The starting design is an antibody Fv that sits against the bacterial copper chaperone CopZ, its light chain on the target's helices and its heavy chain reaching across to a neighbouring strand.

Target sequence: MTKKIYIKGMTCDHCVRRVENSLKAIEGVSSVKVDLQGKVATVELSKDVKDDEFVRAIDDAGYEVTKIE

Starting design: VH: QVQLVESGGGVVRPGRSLRLSCAASGFTFSDHKMNWVRQAPGKGLEWVAYIDQVGSIKYYRDSVKGRFTISRDDSKNTLYLQMNSLRTEDTAVYYCAREGLGDPPLGTPNQGLDVWGLGTTVTVSS VL: DIVMTQSPLSLSVTPGEPASISCRSSQSLLSALGNNRLDWYLQKPGHSPQLLIYLASKRFSGVPDRFSGSGSGTEYTLKISRVEAEDVGVYYCMQRVSLRKTFGQGTKLEIK

Computed backbone of the complex, before any changes:
Amino acid sequence: MTKKIYIKGMTCDHCVRRVENSLKAIEGVSSVKVDLQGKVATVELSKDVKDDEFVRAIDDAGYEVTKIE
Amino acid sequence: QVQLVESGGGVVRPGRSLRLSCAASGFTFSDHKMNWVRQAPGKGLEWVAYIDQVGSIKYYRDSVKGRFTISRDDSKNTLYLQMNSLRTEDTAVYYCAREGLGDPPLGTPNQGLDVWGLGTTVTVSS
Amino acid sequence: DIVMTQSPLSLSVTPGEPASISCRSSQSLLSALGNNRLDWYLQKPGHSPQLLIYLASKRFSGVPDRFSGSGSGTEYTLKISRVEAEDVGVYYCMQRVSLRKTFGQGTKLEIK
Repeated sequence: MTKKIYIKGMTCDHCVRRVENSLKAIEGVSSVKVDLQGKVATVELSKDVKDDEFVRAIDDAGYEVTKIE
Repeated sequence: QVQLVESGGGVVRPGRSLRLSCAASGFTFSDHKMNWVRQAPGKGLEWVAYIDQVGSIKYYRDSVKGRFTISRDDSKNTLYLQMNSLRTEDTAVYYCAREGLGDPPLGTPNQGLDVWGLGTTVTVSS
Repeated sequence: DIVMTQSPLSLSVTPGEPASISCRSSQSLLSALGNNRLDWYLQKPGHSPQLLIYLASKRFSGVPDRFSGSGSGTEYTLKISRVEAEDVGVYYCMQRVSLRKTFGQGTKLEIK
């Protein structure tokens, strides 16, 4: 199962690593791919994960979620 | 100067509705996540609701979920709390509170609740 | 919900002396990126709360350096190195590791 998390404020390569690390820490996230130009992280899920977990992870990295699909 | 001013409080019977407003000035309102926090007479602080910058992500304490709705109108620099089905335990001073932006450089978490209004009083009694 | 427990609930301090307030959480407030998502607020008598310390140890702009915060995980401390009359009020810790924030019950500080 795949979700796309659209992120505002992510402008640098260091930003990508912070977002990756925060998202990878969520139980049920099996992989993370961040597209800096597209401002989107794609996560593969091994189980159902509440959207709240993604919002919390991105907030902790210092960025903002604009959409999850 | 940076300011938040709440209004819309009053005395109402249980089951009735009120809408609180919070007028923001002195800063770019659309850049900030916003919260409502309440304080019952003689009691501590209790977080009520959260809304993000675009108004699409909202969270509520369990005791108000389904009854209260947080919203914002950035064109009016105003935060709202629609309170339906009011109960006596909702009696409190209601504060609107701004989340501070992160420290430079980019990628730091937001500061805490850095600006608070003066509060507006809601009394729910029969 | 994450329960925040403050101690003491009240303290009376002679001006110029130190004060220390602790806050314990029912769950770790340490995020995956290493942020301790705990803030401290002061509510002076008759006033709205004001931010003192964010992310456990960072002083908010304009807060005197006699205020300091420390701690990690489930235990946090606010210290005032020399209490002044203007420090009177109720101190609250608040967690924001969860999007559903919770406050401690408050610690009332009075001048003896």

Residues are numbered sequentially along each chain, and those marked heavy or light belong to the antibody. Heavy Lys33 and light Arg37 form salt bridges with an acidic patch made of target Asp59 and Asp60. Light Leu33 rests against the helices nearby, while the CDR-H2 loop meets target Asp52, Val55, Glu64 and Val65. All the structures and binding outcomes here are computed, and none has been measured.

True or false: replacing heavy glutamine 53 with serine weakens predicted binding. False; the model has it binding far more tightly. The glutamine, in CDR-H2, touches and hydrogen bonds to target Glu64. Serine bonds to Glu64 through both side chain and backbone, and also reaches target Lys8. Heavy Val54 now meets target Thr66, suggesting that a smaller residue lets the loop settle closer. This becomes the running best.

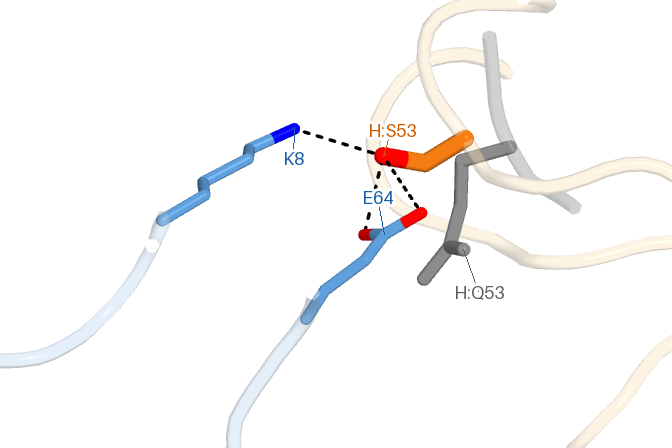
Heavy glutamine 53 to serine, with the old side chain gray, the new one orange, and target Lys8 and Glu64 blue. Throughout, dashed lines are the polar contacts of just the one model drawn; only those that persist from model to model count as bonds in the text.

What verdict would you give heavy lysine 33 to arginine together with heavy glycine 107 to alanine? Unfavourable; predicted binding goes down. Arginine keeps the salt bridge to target Asp59 and adds a hydrogen bond to the backbone of target Tyr63, while alanine, like glycine, only grazes the target. However, heavy Pro104 and Pro105 in CDR-H3 lose contacts with target Arg18, Tyr63 and His14. That may be the cost, though neither replacement can be blamed alone.

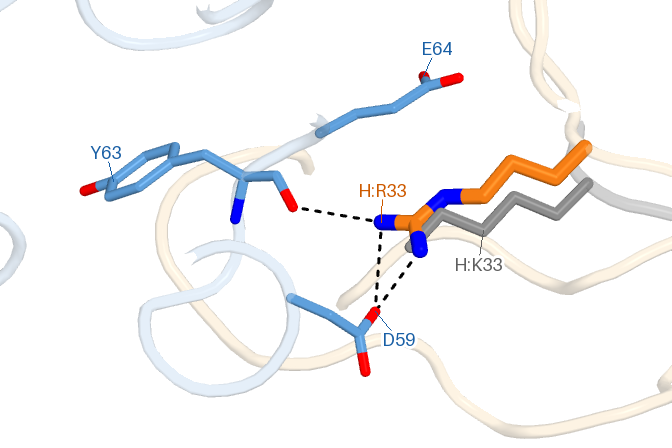
Heavy lysine 33 to arginine, beside target Asp59, Tyr63 and Glu64.

Should heavy tyrosine 59 to histidine count as a gain in binding? No, it is predicted to lose binding. Tyrosine lies against target Asp52 and hydrogen bonds to it. The shorter histidine hardly reaches that residue, which probably explains the drop.

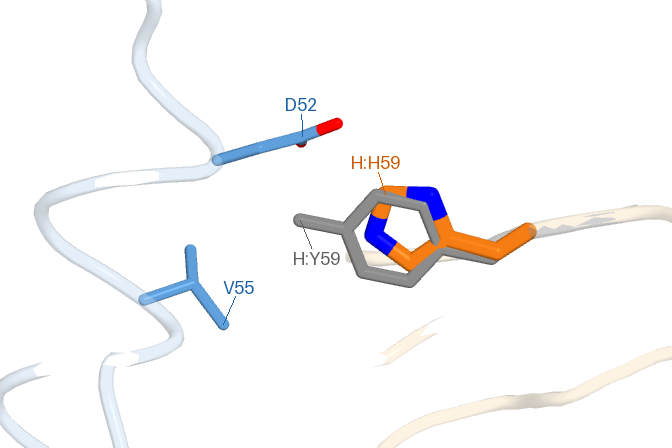
Heavy tyrosine 59 to histidine, near target Asp52 and Val55.

True or false: heavy serine 56 to aspartate is expected to bind less tightly than the running best. True, modelled binding is weaker. Serine's hydrogen bond to the backbone of target Thr66 disappears, perhaps because aspartate has no hydroxyl to donate one. CDR-H3 also loses its proline contacts, although heavy Gly107 picks up a backbone bond to target Arg18.

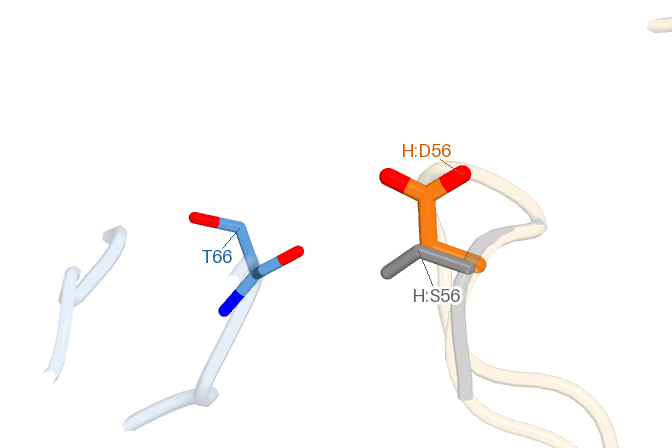
Heavy serine 56 to aspartate, next to target Thr66.

How would you judge heavy serine 53 to lysine? Unfavourably; computed binding falls. Lysine might seem a natural partner for target Glu64, but it merely leans on it, giving up serine's hydrogen bonds to that residue and target Lys8. Heavy Val54 also loses target Thr66. A long, positive side chain seems a poor fit so close to Lys8.

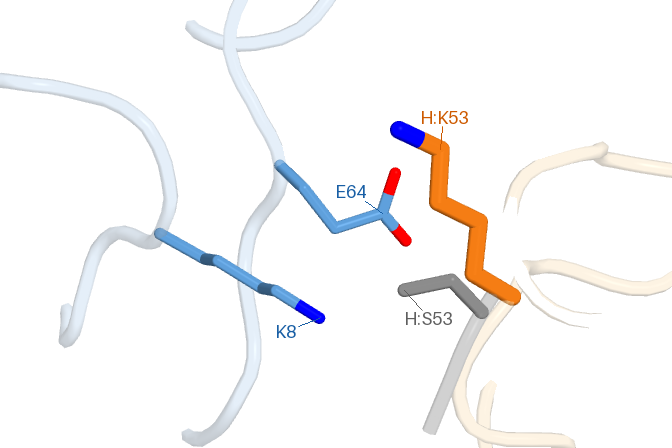
Heavy serine 53 to lysine, with target Lys8 and Glu64.

Is light valine 97 to tyrosine a gain-of-binding replacement? Yes, it gains predicted binding. Valine, in CDR-L3, only brushes target Arg56. Tyrosine lies against the arginine and hydrogen bonds to it, so its longer reach and polar tip appear to fill a gap. This step is carried into the running best.

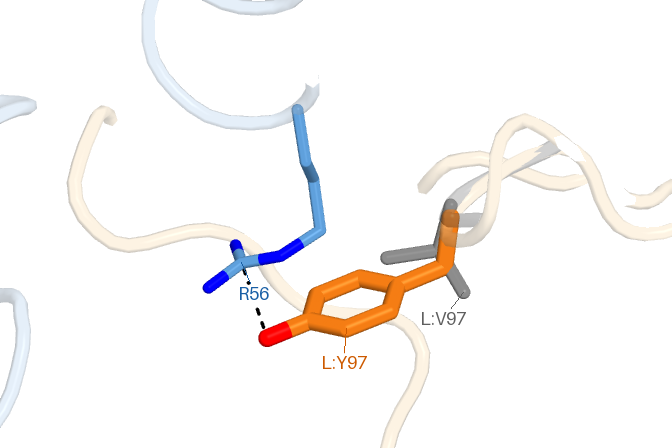
Light valine 97 to tyrosine, beside target Arg56.

True or false: heavy serine 53 to aspartate loosens modelled binding. True, and by a large margin. Aspartate trades serine's hydrogen bonds for a salt bridge with target Lys8, but also puts a negative charge beside target Glu64. Meanwhile, heavy Lys33 switches its salt bridge from target Asp59 to Glu64. The repulsion and rearrangement likely outweigh the new pairing.

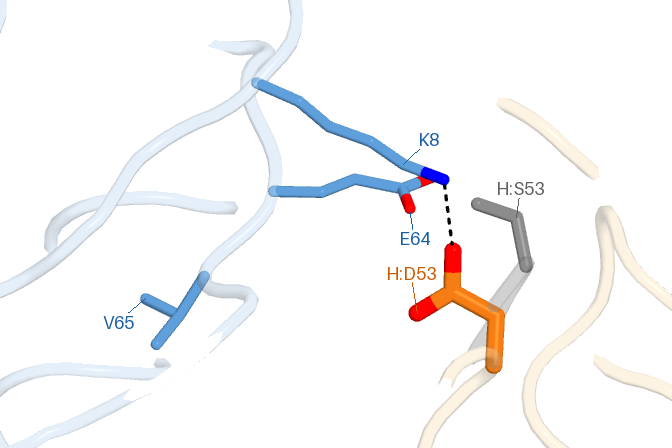
Heavy serine 53 to aspartate, with target Lys8, Glu64 and Val65.

What is your verdict on heavy tyrosine 59 to tryptophan? Unfavourable; predicted binding drops. Tryptophan still rests on target Asp52 but lacks tyrosine's hydrogen bond, and light Leu99 loses contact with target Asp59. Taken with the histidine step, this suggests that an aromatic ring is not enough without a well-placed hydroxyl.

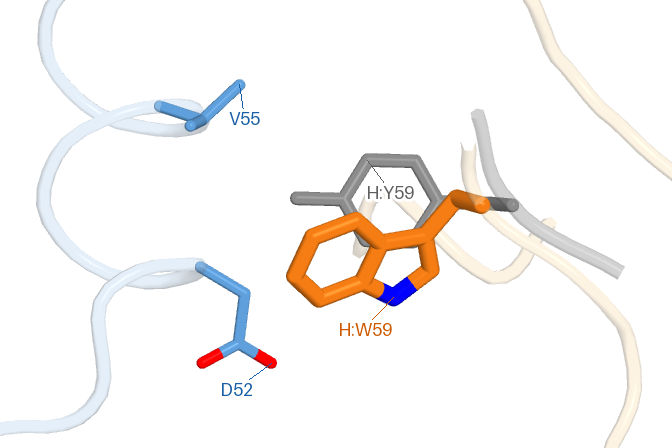
Heavy tyrosine 59 to tryptophan, near target Asp52 and Val55.

Does pairing heavy isoleucine 57 to valine with light leucine 33 to threonine gain binding? No, the prediction is a loss. Valine scarcely reaches target Val55 and Val65, which isoleucine covers. Threonine, in CDR-L1, adds hydrogen bonds to target Asp60 but gives up leucine's contacts with target Asn21, Ser22 and Ala61. Both replacements reduce packing, and this step alone cannot separate them.

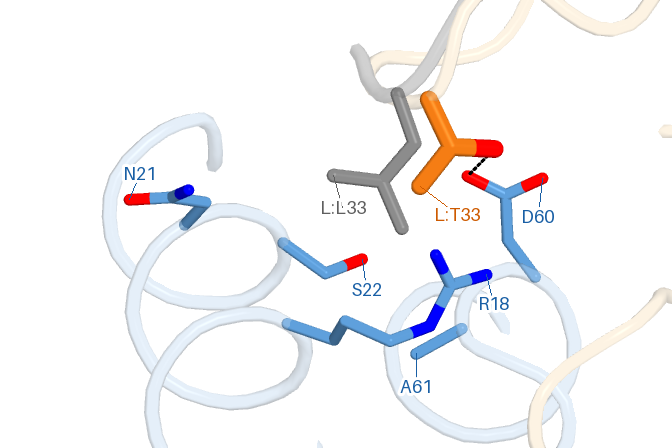
Light leucine 33 to threonine, among target Arg18, Asn21, Ser22, Asp60 and Ala61.

True or false: light serine 31 to glycine plus light leucine 33 to lysine lowers predicted affinity. True, it falls steeply. Glycine loses serine's hydrogen bond to target Asp60, and lysine offers only a backbone bond to Asp60 in place of leucine's broad packing. Light Asn35 also loses a bond to that aspartate. Together, the replacements seem to unravel much of CDR-L1's contact network.

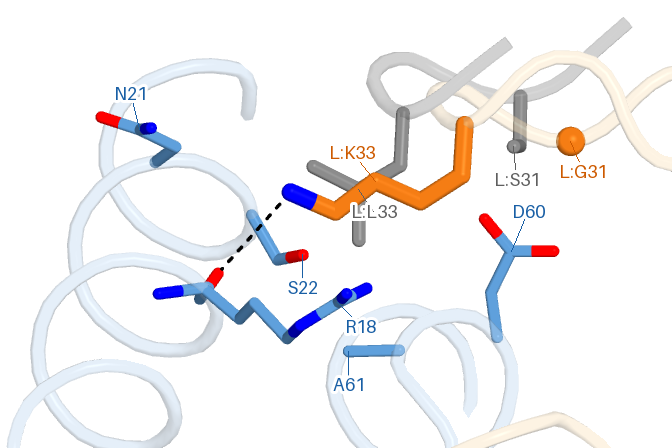
Light serine 31 to glycine and leucine 33 to lysine, with target Arg18, Asn21, Ser22, Asp60 and Ala61.

What verdict does heavy isoleucine 57 to valine earn on its own? Neutral; computed binding is about flat, and isoleucine stays. Contact with target Val55 and Val65 fades again, at little apparent cost. That points to light leucine 33 to threonine as the likelier cause of the loss when the two are paired.

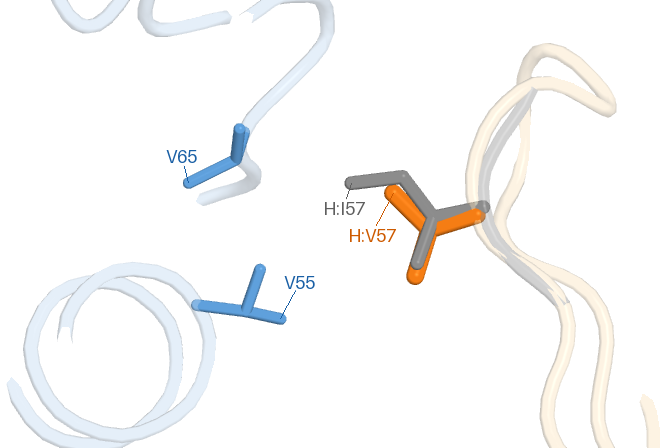
Heavy isoleucine 57 to valine, beside target Val55 and Val65.

Should light arginine 37 to methionine be considered a gain? No, it loses binding in the model. Arginine, in CDR-L1, forms salt bridges with target Asp59 and Asp60, whereas uncharged methionine just skims Asp59. New backbone bonds from light Ala32 and Leu33 to Asp60 apparently cannot make up for the missing charge.

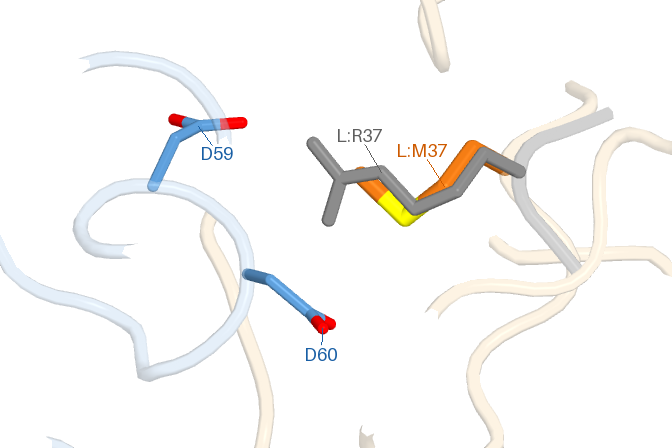
Light arginine 37 to methionine, facing target Asp59 and Asp60.

True or false: heavy aspartate 52 to serine with heavy leucine 106 to glutamine is predicted to bind less tightly than the running best. False; predicted binding tightens, and both replacements are kept. Serine preserves the contact with target Glu64 while removing a negative charge beside it. Heavy Val54 gains a backbone bond to Glu64, and heavy Lys33 bonds to the backbone of target Tyr63. Neither residue at heavy 106 touches the target steadily, so relief of repulsion is a plausible explanation, but no step isolates it.

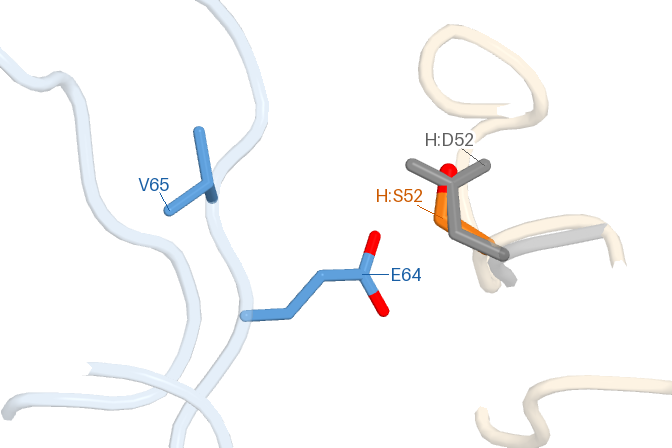
Heavy aspartate 52 to serine, near target Glu64 and Val65.

How would you rate light arginine 37 to lysine? Neutral; expected binding is roughly equal, and arginine stays. Lysine loses the packing against target Asp60 but keeps the salt bridges to it and to target Asp59. Set beside methionine, this suggests that charge matters more here than shape.

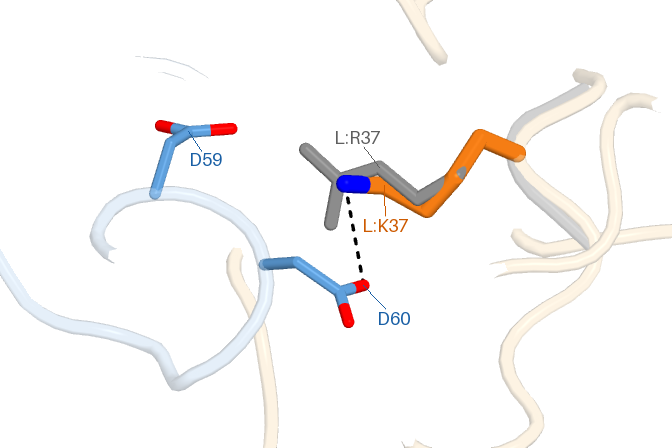
Light arginine 37 to lysine, facing target Asp59 and Asp60.

Is heavy serine 52 to threonine a gain-of-binding variant? No, predicted binding is about unchanged, so serine remains. Both small, uncharged residues rest against target Glu64, and threonine's extra methyl group seems to make little difference.

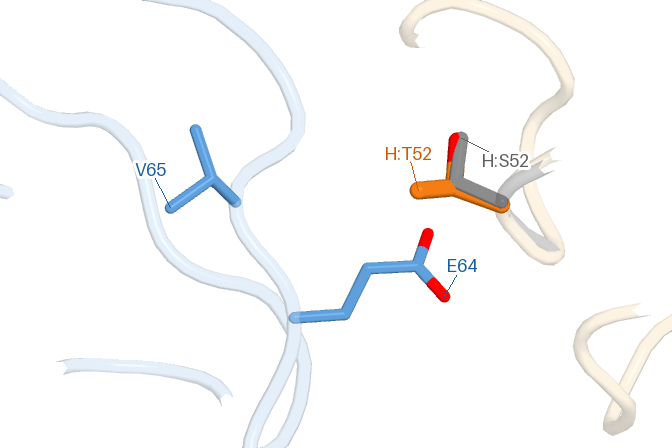
Heavy serine 52 to threonine, near target Glu64 and Val65.

The best design overall carries heavy Ser52, Ser53 and Gln106 with light Tyr97. It is predicted to bind far better than the start, and its interface is modelled with confidence.

Its sequence: VH: QVQLVESGGGVVRPGRSLRLSCAASGFTFSDHKMNWVRQAPGKGLEWVAYISSVGSIKYYRDSVKGRFTISRDDSKNTLYLQMNSLRTEDTAVYYCAREGLGDPPQGTPNQGLDVWGLGTTVTVSS VL: DIVMTQSPLSLSVTPGEPASISCRSSQSLLSALGNNRLDWYLQKPGHSPQLLIYLASKRFSGVPDRFSGSGSGTEYTLKISRVEAEDVGVYYCMQRYSLRKTFGQGTKLEIK

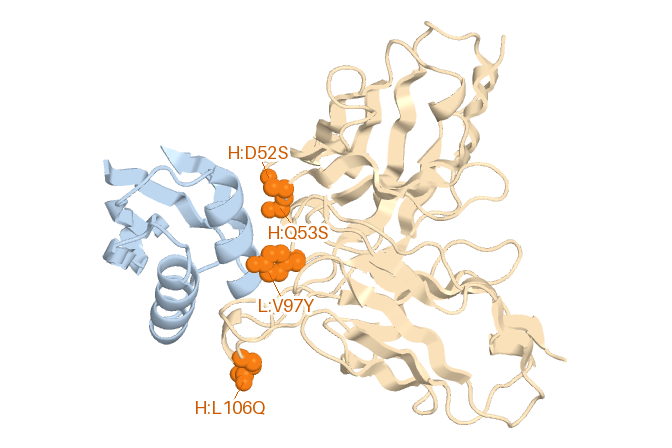
The whole final complex, with CopZ pale blue, the antibody pale orange, and side chains that differ from the start as orange spheres.

The predictions favour a binder that treats CopZ's acidic residues according to their surroundings. At target Asp59 and Asp60, they favour positive charge: arginine or lysine at light 37, alongside heavy Lys33 and hydrogen bonds from light Ser31 and Asn35. At target Glu64, which has Lys8 for a neighbour, they favour small, neutral, polar side chains: serine at heavy 53 and, less certainly, serine or threonine at heavy 52.

Around these sites, tyrosines at heavy 59 and light 97 combine packing with hydrogen bonds to target Asp52 and Arg56, respectively. Heavy Ser56 bonds to the target's backbone, and light Leu33 appears to supply useful packing against the helices, while heavy 57 accepts isoleucine or valine. The predictions argue against long or charged residues at heavy 53, aspartate facing the Glu64 to Thr66 strand, histidine or tryptophan at heavy 59, and stripping CDR-L1 of its positive charge or its packing.